# Mutations in a minibinder against a bacterial DUF222 protein

The target is a bacterial DUF222 domain-containing protein, possibly just one domain of it. Its site is a mostly helical surface of nonpolar and charged side chains, bordered by a proline-containing loop.

Target sequence: MSQTAPVAPSTDSVRAWYDQALVEDAMVYDITREAATVLSSLLLTRMSEATDDGAREHWAARRRLVKQQTKALDPADRAGLIAQQQAWVHEAQALTDLPLT

Starting minibinder, 77 residues: SSETIEFIEEVADGLVDIIDQLKRALKRLLAEAKKKGLSEKTQEYIEGAILLASILVYNIELAAKAIKEEIEEEASQ

The predicted pose of the binder on its target:
């Protein structure tokens, strides 16, 4: 009779397995890591299009800092994660608004 | 010891890298399912697998943090 699995959406099945607070904390951490990935990609673009060695090194150094900050994330510090995610999103937006030269 | 902490961090980083590769493969599978027009329920199974991978990364990072804290506390006694 069923032409597809009869189970509720798979994300609902996963959420039924785990404490909802744990799932939400994991997603905050995941979103924060994604913000770092987005910013790192924008910085890489700036590096690859830089025509001046000083500008290229500036972007490379910023990209290395993002990597260090990602490694320093405390997965148990929700407020710190949210603050870092917001800072990275803000920086990424500022880069998106800044014309490439 | 600092050598033990570095080992824990190296192991955790390696596990996270593997899971990130798995997530990337699952995201490609989801994109293919969308292109093929497969059912929403089918796509949701793939999305569920991606969610599980994200939870696994978080638990690994928490475990690594906890292990490092216990080692550091023992070193201070």
């Amino acid at each position: 009779m069923s032409q597809t699995a009869p189970v509720a959406p798979s994300t609902d099945s996963v959420r039924a397995w785990y404490d909802q607070a744990l799932v939400e904390d994991a997603m905050v951490y995941d979103i924060t890591r994604e913000a770092a990935t987005v910013l790192s990609s924008l910085l890489l673009t700036r590096m690859s299009e830089a025509t001046d060695d000083g500008a290229r090194e500036h972007w490379a150094a910023r990209r290395r800092l993002v990597k260090q900050q990602t490694k320093a994330l405390d997965p148990a510090d929700r407020a710190g994660l949210i603050a870092q995610q917001q800072a990275w999103v803000h920086e990424a937006q500022a880069l998106t608004d800044l014309p490439l030269t | 010891s600092s050598e033990t902490i570095e080992f824990i961090e190296e192991v955790a980083d390696g596990l996270v890298d593997i899971i990130d590769q798995l997530k990337r493969a699952l995201k490609r599978l989801l994109a293919e399912a969308k292109k093929k027009g497969l059912s929403e329920k089918t796509q949701e199974y793939i999305e569920g697998a991606i969610l599980l991978a994200s939870i696994l990364v978080y638990n690994i990072e928490l475990a690594a943090k906890a292990i490092k804290e216990e080692i550091e506390e023992e070193a201070s006694q």

The binder's second helix makes most of the contacts, running from target Val14 and Tyr18, past Tyr29, to the loop at Asp74, Pro75 and Ala76. From the first helix, binder Asp20 and Lys23 form salt bridges with target Arg33 and Asp30, respectively.

All structures here are computed, and the effect of each mutation is inferred from the modelled interface rather than measured. Each candidate is made from the best design so far, called the template, and compared with it.

1. Binder glycine 48, in the second helix, is mutated to aspartate. The glycine only grazes target Ser10, Thr11 and Val14. The candidate is predicted to perform better than the starting design and becomes the template. Asp48 rests against target Val14, binder Lys27 gains a salt bridge to target Glu34, and binder Leu51 leaves target Thr11. The added contacts may explain the gain, and replacing a flexible glycine may also steady the helix.

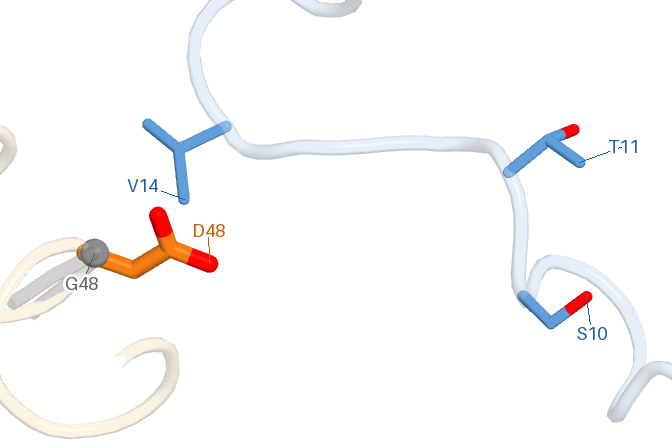
Glycine 48 (gray) to aspartate (orange), with target Ser10, Thr11 and Val14 in blue. Throughout, dashed lines are the polar contacts of just the one model drawn; the text goes by what most predictions agree on, which may be fewer bonds.

2. Binder glutamate 61, in the second helix, is mutated to tryptophan. The glutamate hydrogen-bonds to target Tyr29 and lies against both it and Pro75. The mutation appears to impair predicted binding and is dropped. Trp61 keeps those contacts and binder Val57 reaches target Arg33, but binder Lys65 loses target Pro75. The large ring may fit awkwardly beside the loop.

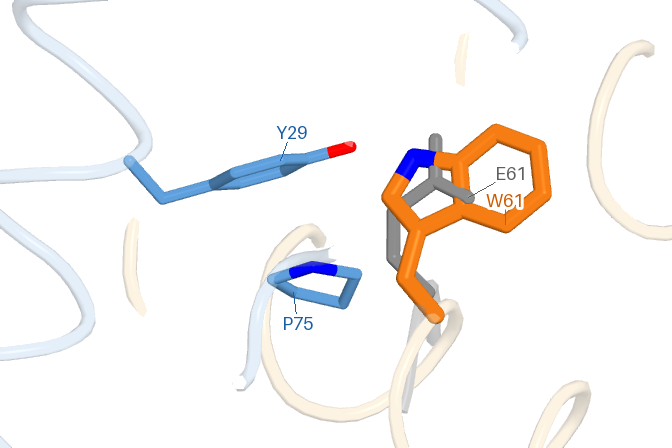
Glutamate 61 to tryptophan, with target Tyr29 and Pro75.

3. Binder isoleucine 55, which meets target Tyr18 from the second helix, is mutated to leucine. On this prediction, binding would be no different, so isoleucine stays. Leu55 touches target Val23 as well as Tyr18. Either aliphatic shape seems to cover this patch adequately.

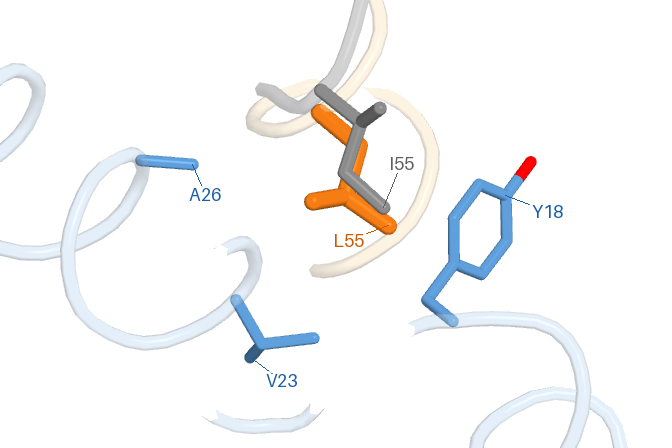
Isoleucine 55 to leucine, with target Tyr18, Val23 and Ala26.

4. Binder lysine 36, a first-helix residue with no lasting target contact, is mutated to arginine. For modelled binding, the mutation is inconsequential, and it is not kept. Arg36 also stays clear of the target, as might be expected of a conservative swap outside the interface. Binder Leu51 loses target Val14 at no apparent cost.

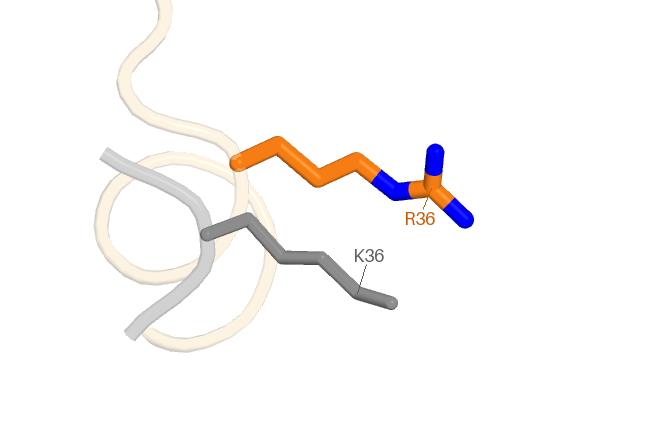
Lysine 36 to arginine, with no target residue near enough to draw.

5. Binder tyrosine 58, in the second helix, is mutated to histidine. The tyrosine sits among target Leu22, Asp25, Ala26, Tyr29 and Pro75, and hydrogen-bonds to the Pro75 backbone. Binding, as computed, probably persists unchanged, and the template stands. His58 keeps the hydrogen bond and all those neighbours except Leu22, while binder Leu51 loses target Val14. A smaller aromatic ring can apparently do much the same job.

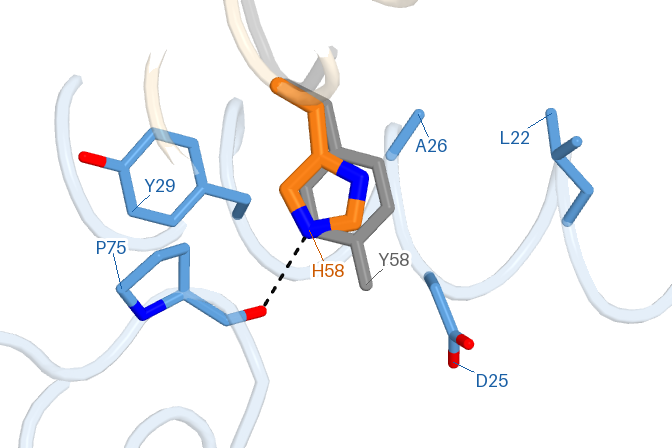
Tyrosine 58 to histidine, with target Leu22, Asp25, Ala26, Tyr29 and Pro75.

6. Binder glutamate 61, next to target Tyr29 and Pro75, is mutated to phenylalanine. With this installed, the design is expected to be an inferior binder and is set aside. Phe61 lies against target Tyr29 and Arg33, giving up the hydrogen bond and the Pro75 contact, and binder Leu51 loses target Val14. Together with the tryptophan result, this suggests that aromatic bulk suits the position poorly.

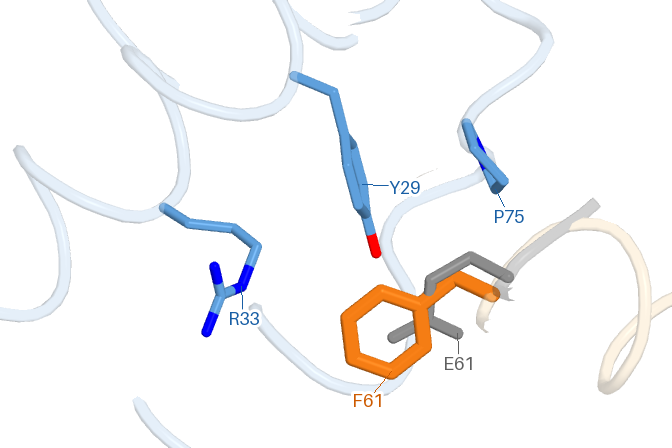
Glutamate 61 to phenylalanine, with target Tyr29, Arg33 and Pro75.

7. Binder glutamate 61, the hydrogen-bond partner of target Tyr29, is mutated to isoleucine. The candidate is predicted to perform on par with the template and is not adopted. Ile61 touches target Tyr29 and Pro75, but its side chain cannot hydrogen-bond, and binder Tyr58 loses its bond to the target Pro75 backbone. Neither bond seems essential, perhaps because compact nonpolar packing compensates.

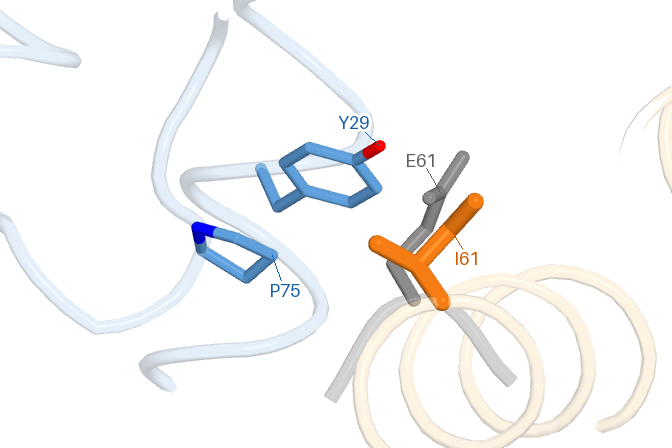
Glutamate 61 to isoleucine, with target Tyr29 and Pro75.

8. Binder tyrosine 58, lodged between target Pro75 and the helix bearing Tyr29, is mutated to glutamine. This appears to impair predicted binding severely, so tyrosine stays. The binder can no longer be placed reliably on the target, leaving the new contacts unknown. Since histidine is tolerated, the likely problem is the loss of a flat ring, which a flexible amide cannot replace.

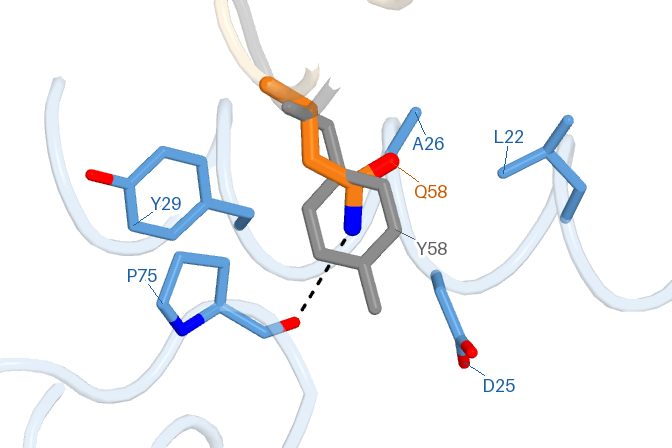
Tyrosine 58 to glutamine, with target Leu22, Asp25, Ala26, Tyr29 and Pro75.

9. Binder lysine 65, which leans on target Asp74 and Pro75 from the second helix, is mutated to asparagine. On this prediction, binding would be about the same, and lysine is retained. Asn65 only brushes those loop residues, suggesting that the lysine's reach and charge add little at this edge of the site.

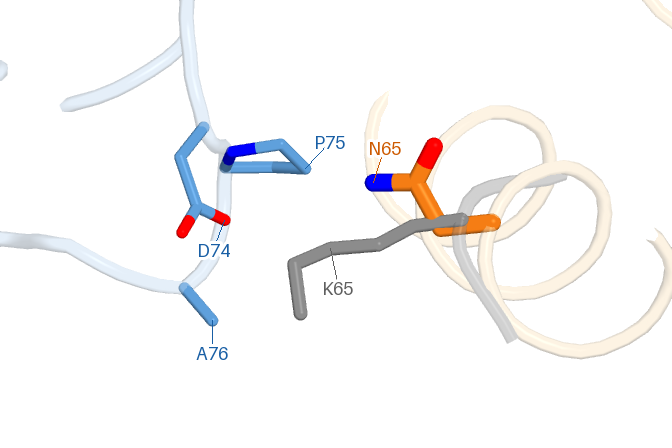
Lysine 65 to asparagine, with target Asp74, Pro75 and Ala76.

10. This candidate combines two binder mutations, lysine 23 to histidine and lysine 65 to tyrosine. Lys23 forms a salt bridge with target Asp30, and Lys65 contacts target Asp74 and Pro75. For modelled binding, the pair is harmful, and neither is kept. Tyr65 preserves the loop contacts, whereas His23 scarcely reaches target Asp30. Losing the salt bridge to a shorter, mostly neutral side chain is a plausible cause, but neither mutation is tested alone.

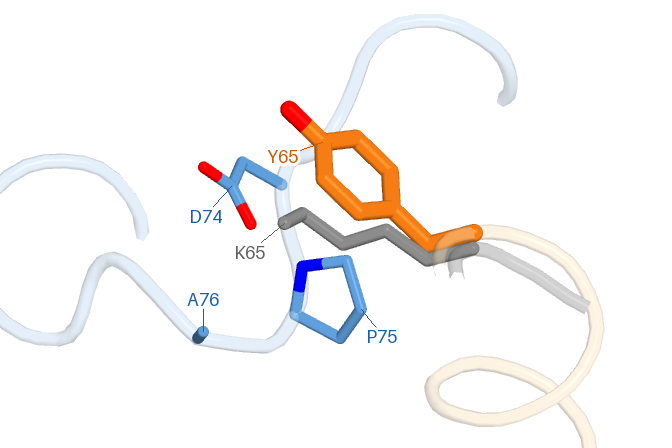
Lysine 65 to tyrosine, with target Asp74, Pro75 and Ala76.

11. Binder glutamate 61, in contact with target Tyr29 and Pro75, is mutated to aspartate. Binding, as computed, probably improves, and this candidate becomes the template. Asp61 keeps the packing and hydrogen bond with target Tyr29 but releases Pro75. Binder Val57 gains target Arg33, while binder Leu51 loses target Val14 and binder Tyr58 loses its hydrogen bond to the target backbone. The shorter acid may hold its partner with less flexibility and let the helices settle together.

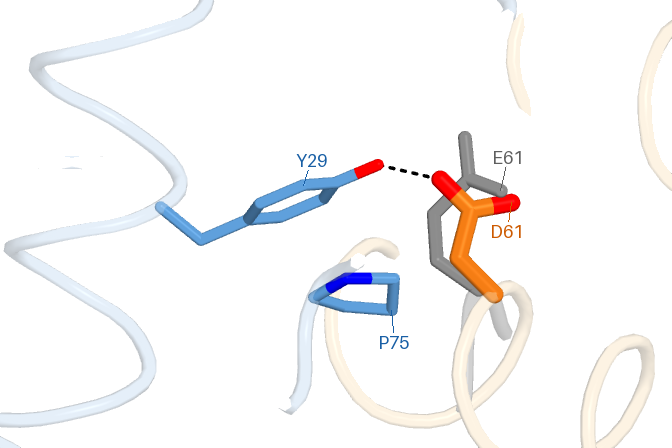
Glutamate 61 to aspartate, with target Tyr29 and Pro75.

12. Two neighbours in the binder's second helix change, valine 57 to leucine and tyrosine 58 to isoleucine. Val57 touches target Arg33, and Tyr58 lies between the target's helix and Pro75. With both installed, the design is expected to be a far inferior binder and is discarded. No dependable bound structure emerges. Loss of the ring would fit the glutamine result, although Leu57 may contribute too.

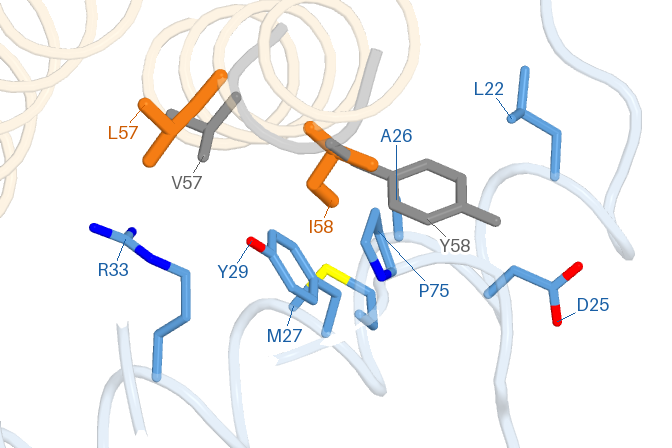
Valine 57 to leucine and tyrosine 58 to isoleucine, overlaid on the template's pose, with target residues including Ala26, Tyr29, Arg33 and Pro75.

13. The binder's second helix takes two mutations, serine 54 to lysine and leucine 62 to methionine. Ser54 touches and hydrogen-bonds to target Asp30, and Leu62 rests on target Pro75 and Ala76. The candidate is predicted to perform better than the template and replaces it. Lys54 lies along target Met27 and forms a salt bridge with Asp30, while Met62 keeps the loop contacts. Binder Val57 gains target Tyr29, binder Leu52 loses target Tyr18, and binder Lys23 comes near the like charge of target Arg33. The gain could come from the new charge pair, from a flexible methionine fitting the loop more closely, or from both.

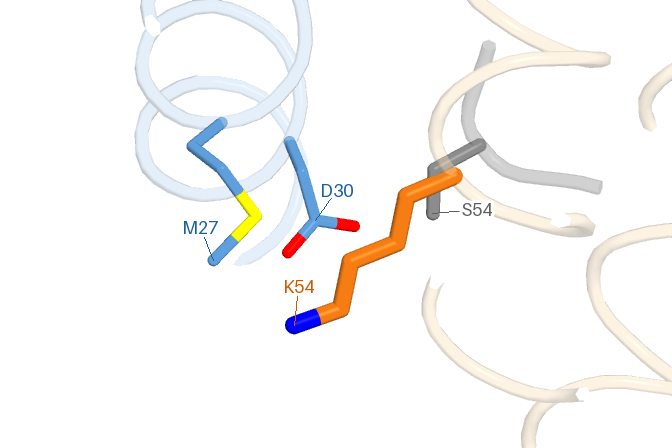
Serine 54 to lysine, with target Met27 and Asp30.

14. Binder glutamate 3, early in the first helix and without a stable target contact, is mutated to lysine. This appears to have no effect on predicted binding and is not carried forward. Lys3 finds no partner either, though binder Leu52 regains target Tyr18. The charge reversal is probably too distant to matter.

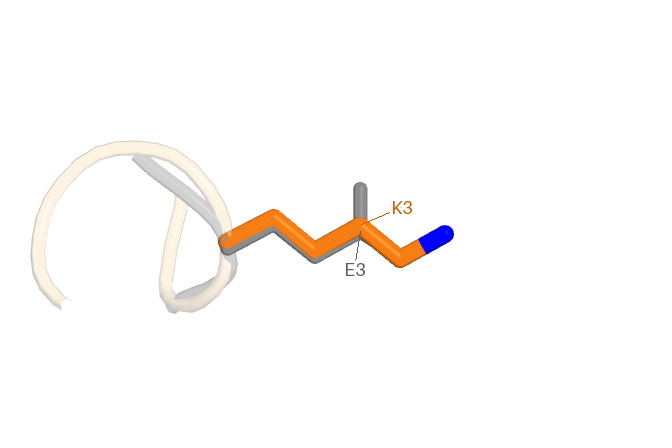
Glutamate 3 to lysine, with the earlier binder overlaid on the new pose and no target residue near enough to draw.

15. Binder lysine 27, which forms a salt bridge from the first helix to target Glu34, is mutated to methionine. On this prediction, binding would be essentially unchanged, and the template stands. Met27 makes no lasting target contact. The bridge thus seems dispensable in this template, which casts some doubt on it as the reason for the first candidate's gain.

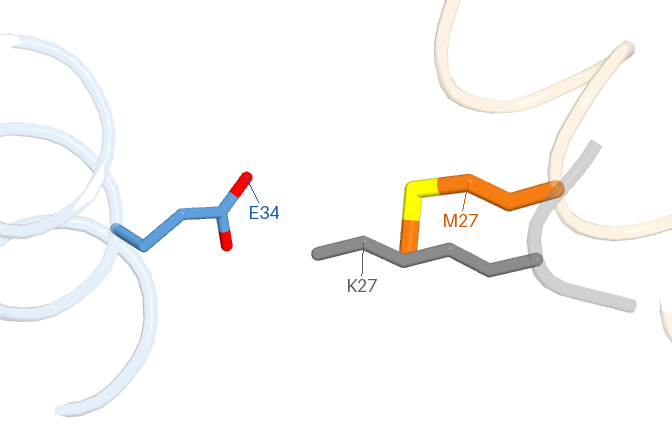
Lysine 27 to methionine, with target Glu34.

16. Binder aspartate 61, which touches and hydrogen-bonds to target Tyr29, is mutated back to glutamate. For modelled binding, the reversal is harmful, so aspartate stays. Glu61 contacts target Tyr29 and Pro75 without the hydrogen bond. Binder Val57 loses target Arg33, and binder Leu52 regains target Tyr18. As the charge is the same, this supports the idea that the shorter side chain fits better.

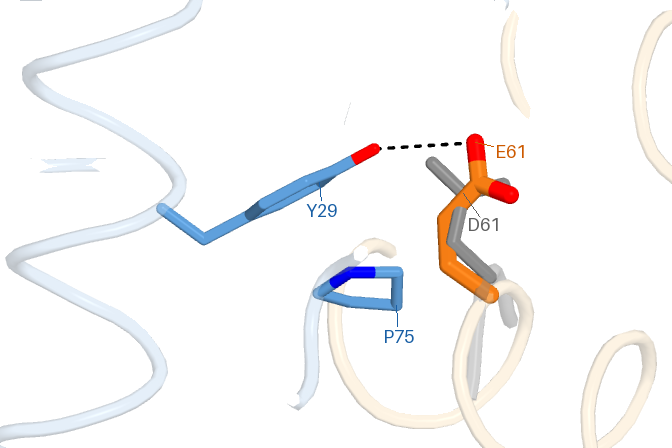
Aspartate 61 to glutamate, with target Tyr29 and Pro75.

17. Binder tyrosine 58, surrounded by target Leu22, Asp25, Ala26, Tyr29 and Pro75, is mutated to serine. Binding, as computed, probably deteriorates sharply, and the mutation is rejected. Ser58 reaches only target Ala26, and binder Val57, Met62 and Lys65 lose target Tyr29, Ala76 and Pro75, respectively. The ring seems both to fill this space and to keep the neighbouring stretch of helix seated.

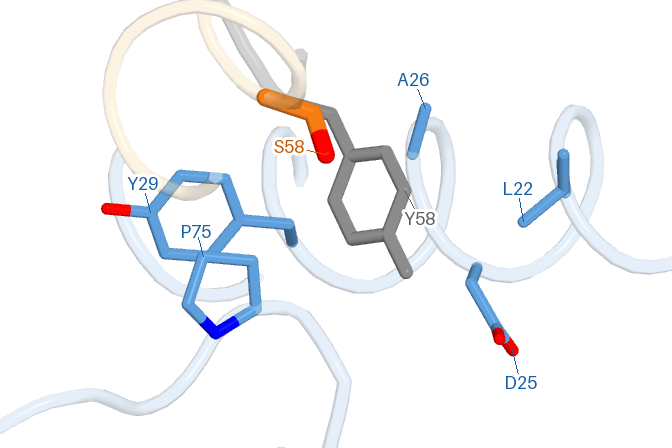
Tyrosine 58 to serine, with target Leu22, Asp25, Ala26, Tyr29 and Pro75.

The best design overall is candidate 13, which carries glycine 48 to aspartate, serine 54 to lysine, glutamate 61 to aspartate and leucine 62 to methionine. It is predicted to bind far better than the starting design, and its interface is modelled with confidence.

Final sequence: SSETIEFIEEVADGLVDIIDQLKRALKRLLAEAKKKGLSEKTQEYIEDAILLAKILVYNIDMAAKAIKEEIEEEASQ

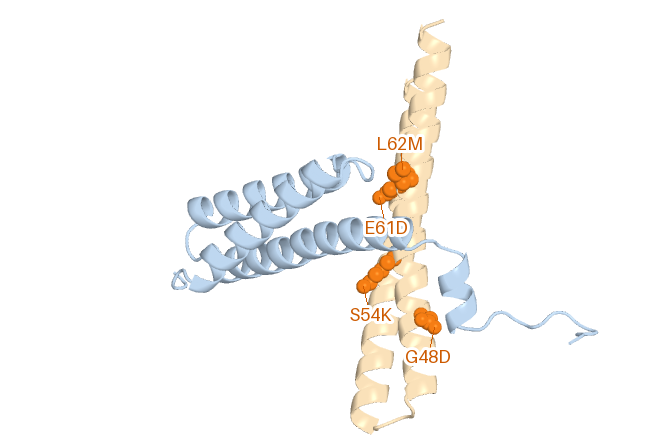
The final complex, with the target in pale blue, the binder in pale orange and the side chains that differ from the start as orange spheres.

## What the predictions favor

Above all, the predictions favor an aromatic ring at binder position 58, between the target's Leu22 to Tyr29 stretch and Pro75. Tyrosine and histidine serve about equally. At binder position 61 they prefer a short acid hydrogen-bonded to target Tyr29, and at 48 they prefer aspartate to glycine, although the final contacts do not explain why. Lysine at 54, facing target Asp30, and methionine at 62, on the target loop, are favored as a pair.

Nonpolar binder residues Leu51, Leu52, Ile55 and Val57 complete the modelled contact face, and leucine is also accepted at 55. The salt bridges from binder Asp20 to target Arg33 and from binder Lys23 to target Asp30 persist, though neither is tested in isolation. Binder positions 3, 27, 36 and 65 tolerate the single mutations tried.

The predictions disfavor removing the ring at 58, placing a bulky aromatic at 61, lengthening Asp61 to glutamate, and combining histidine at 23 with tyrosine at 65.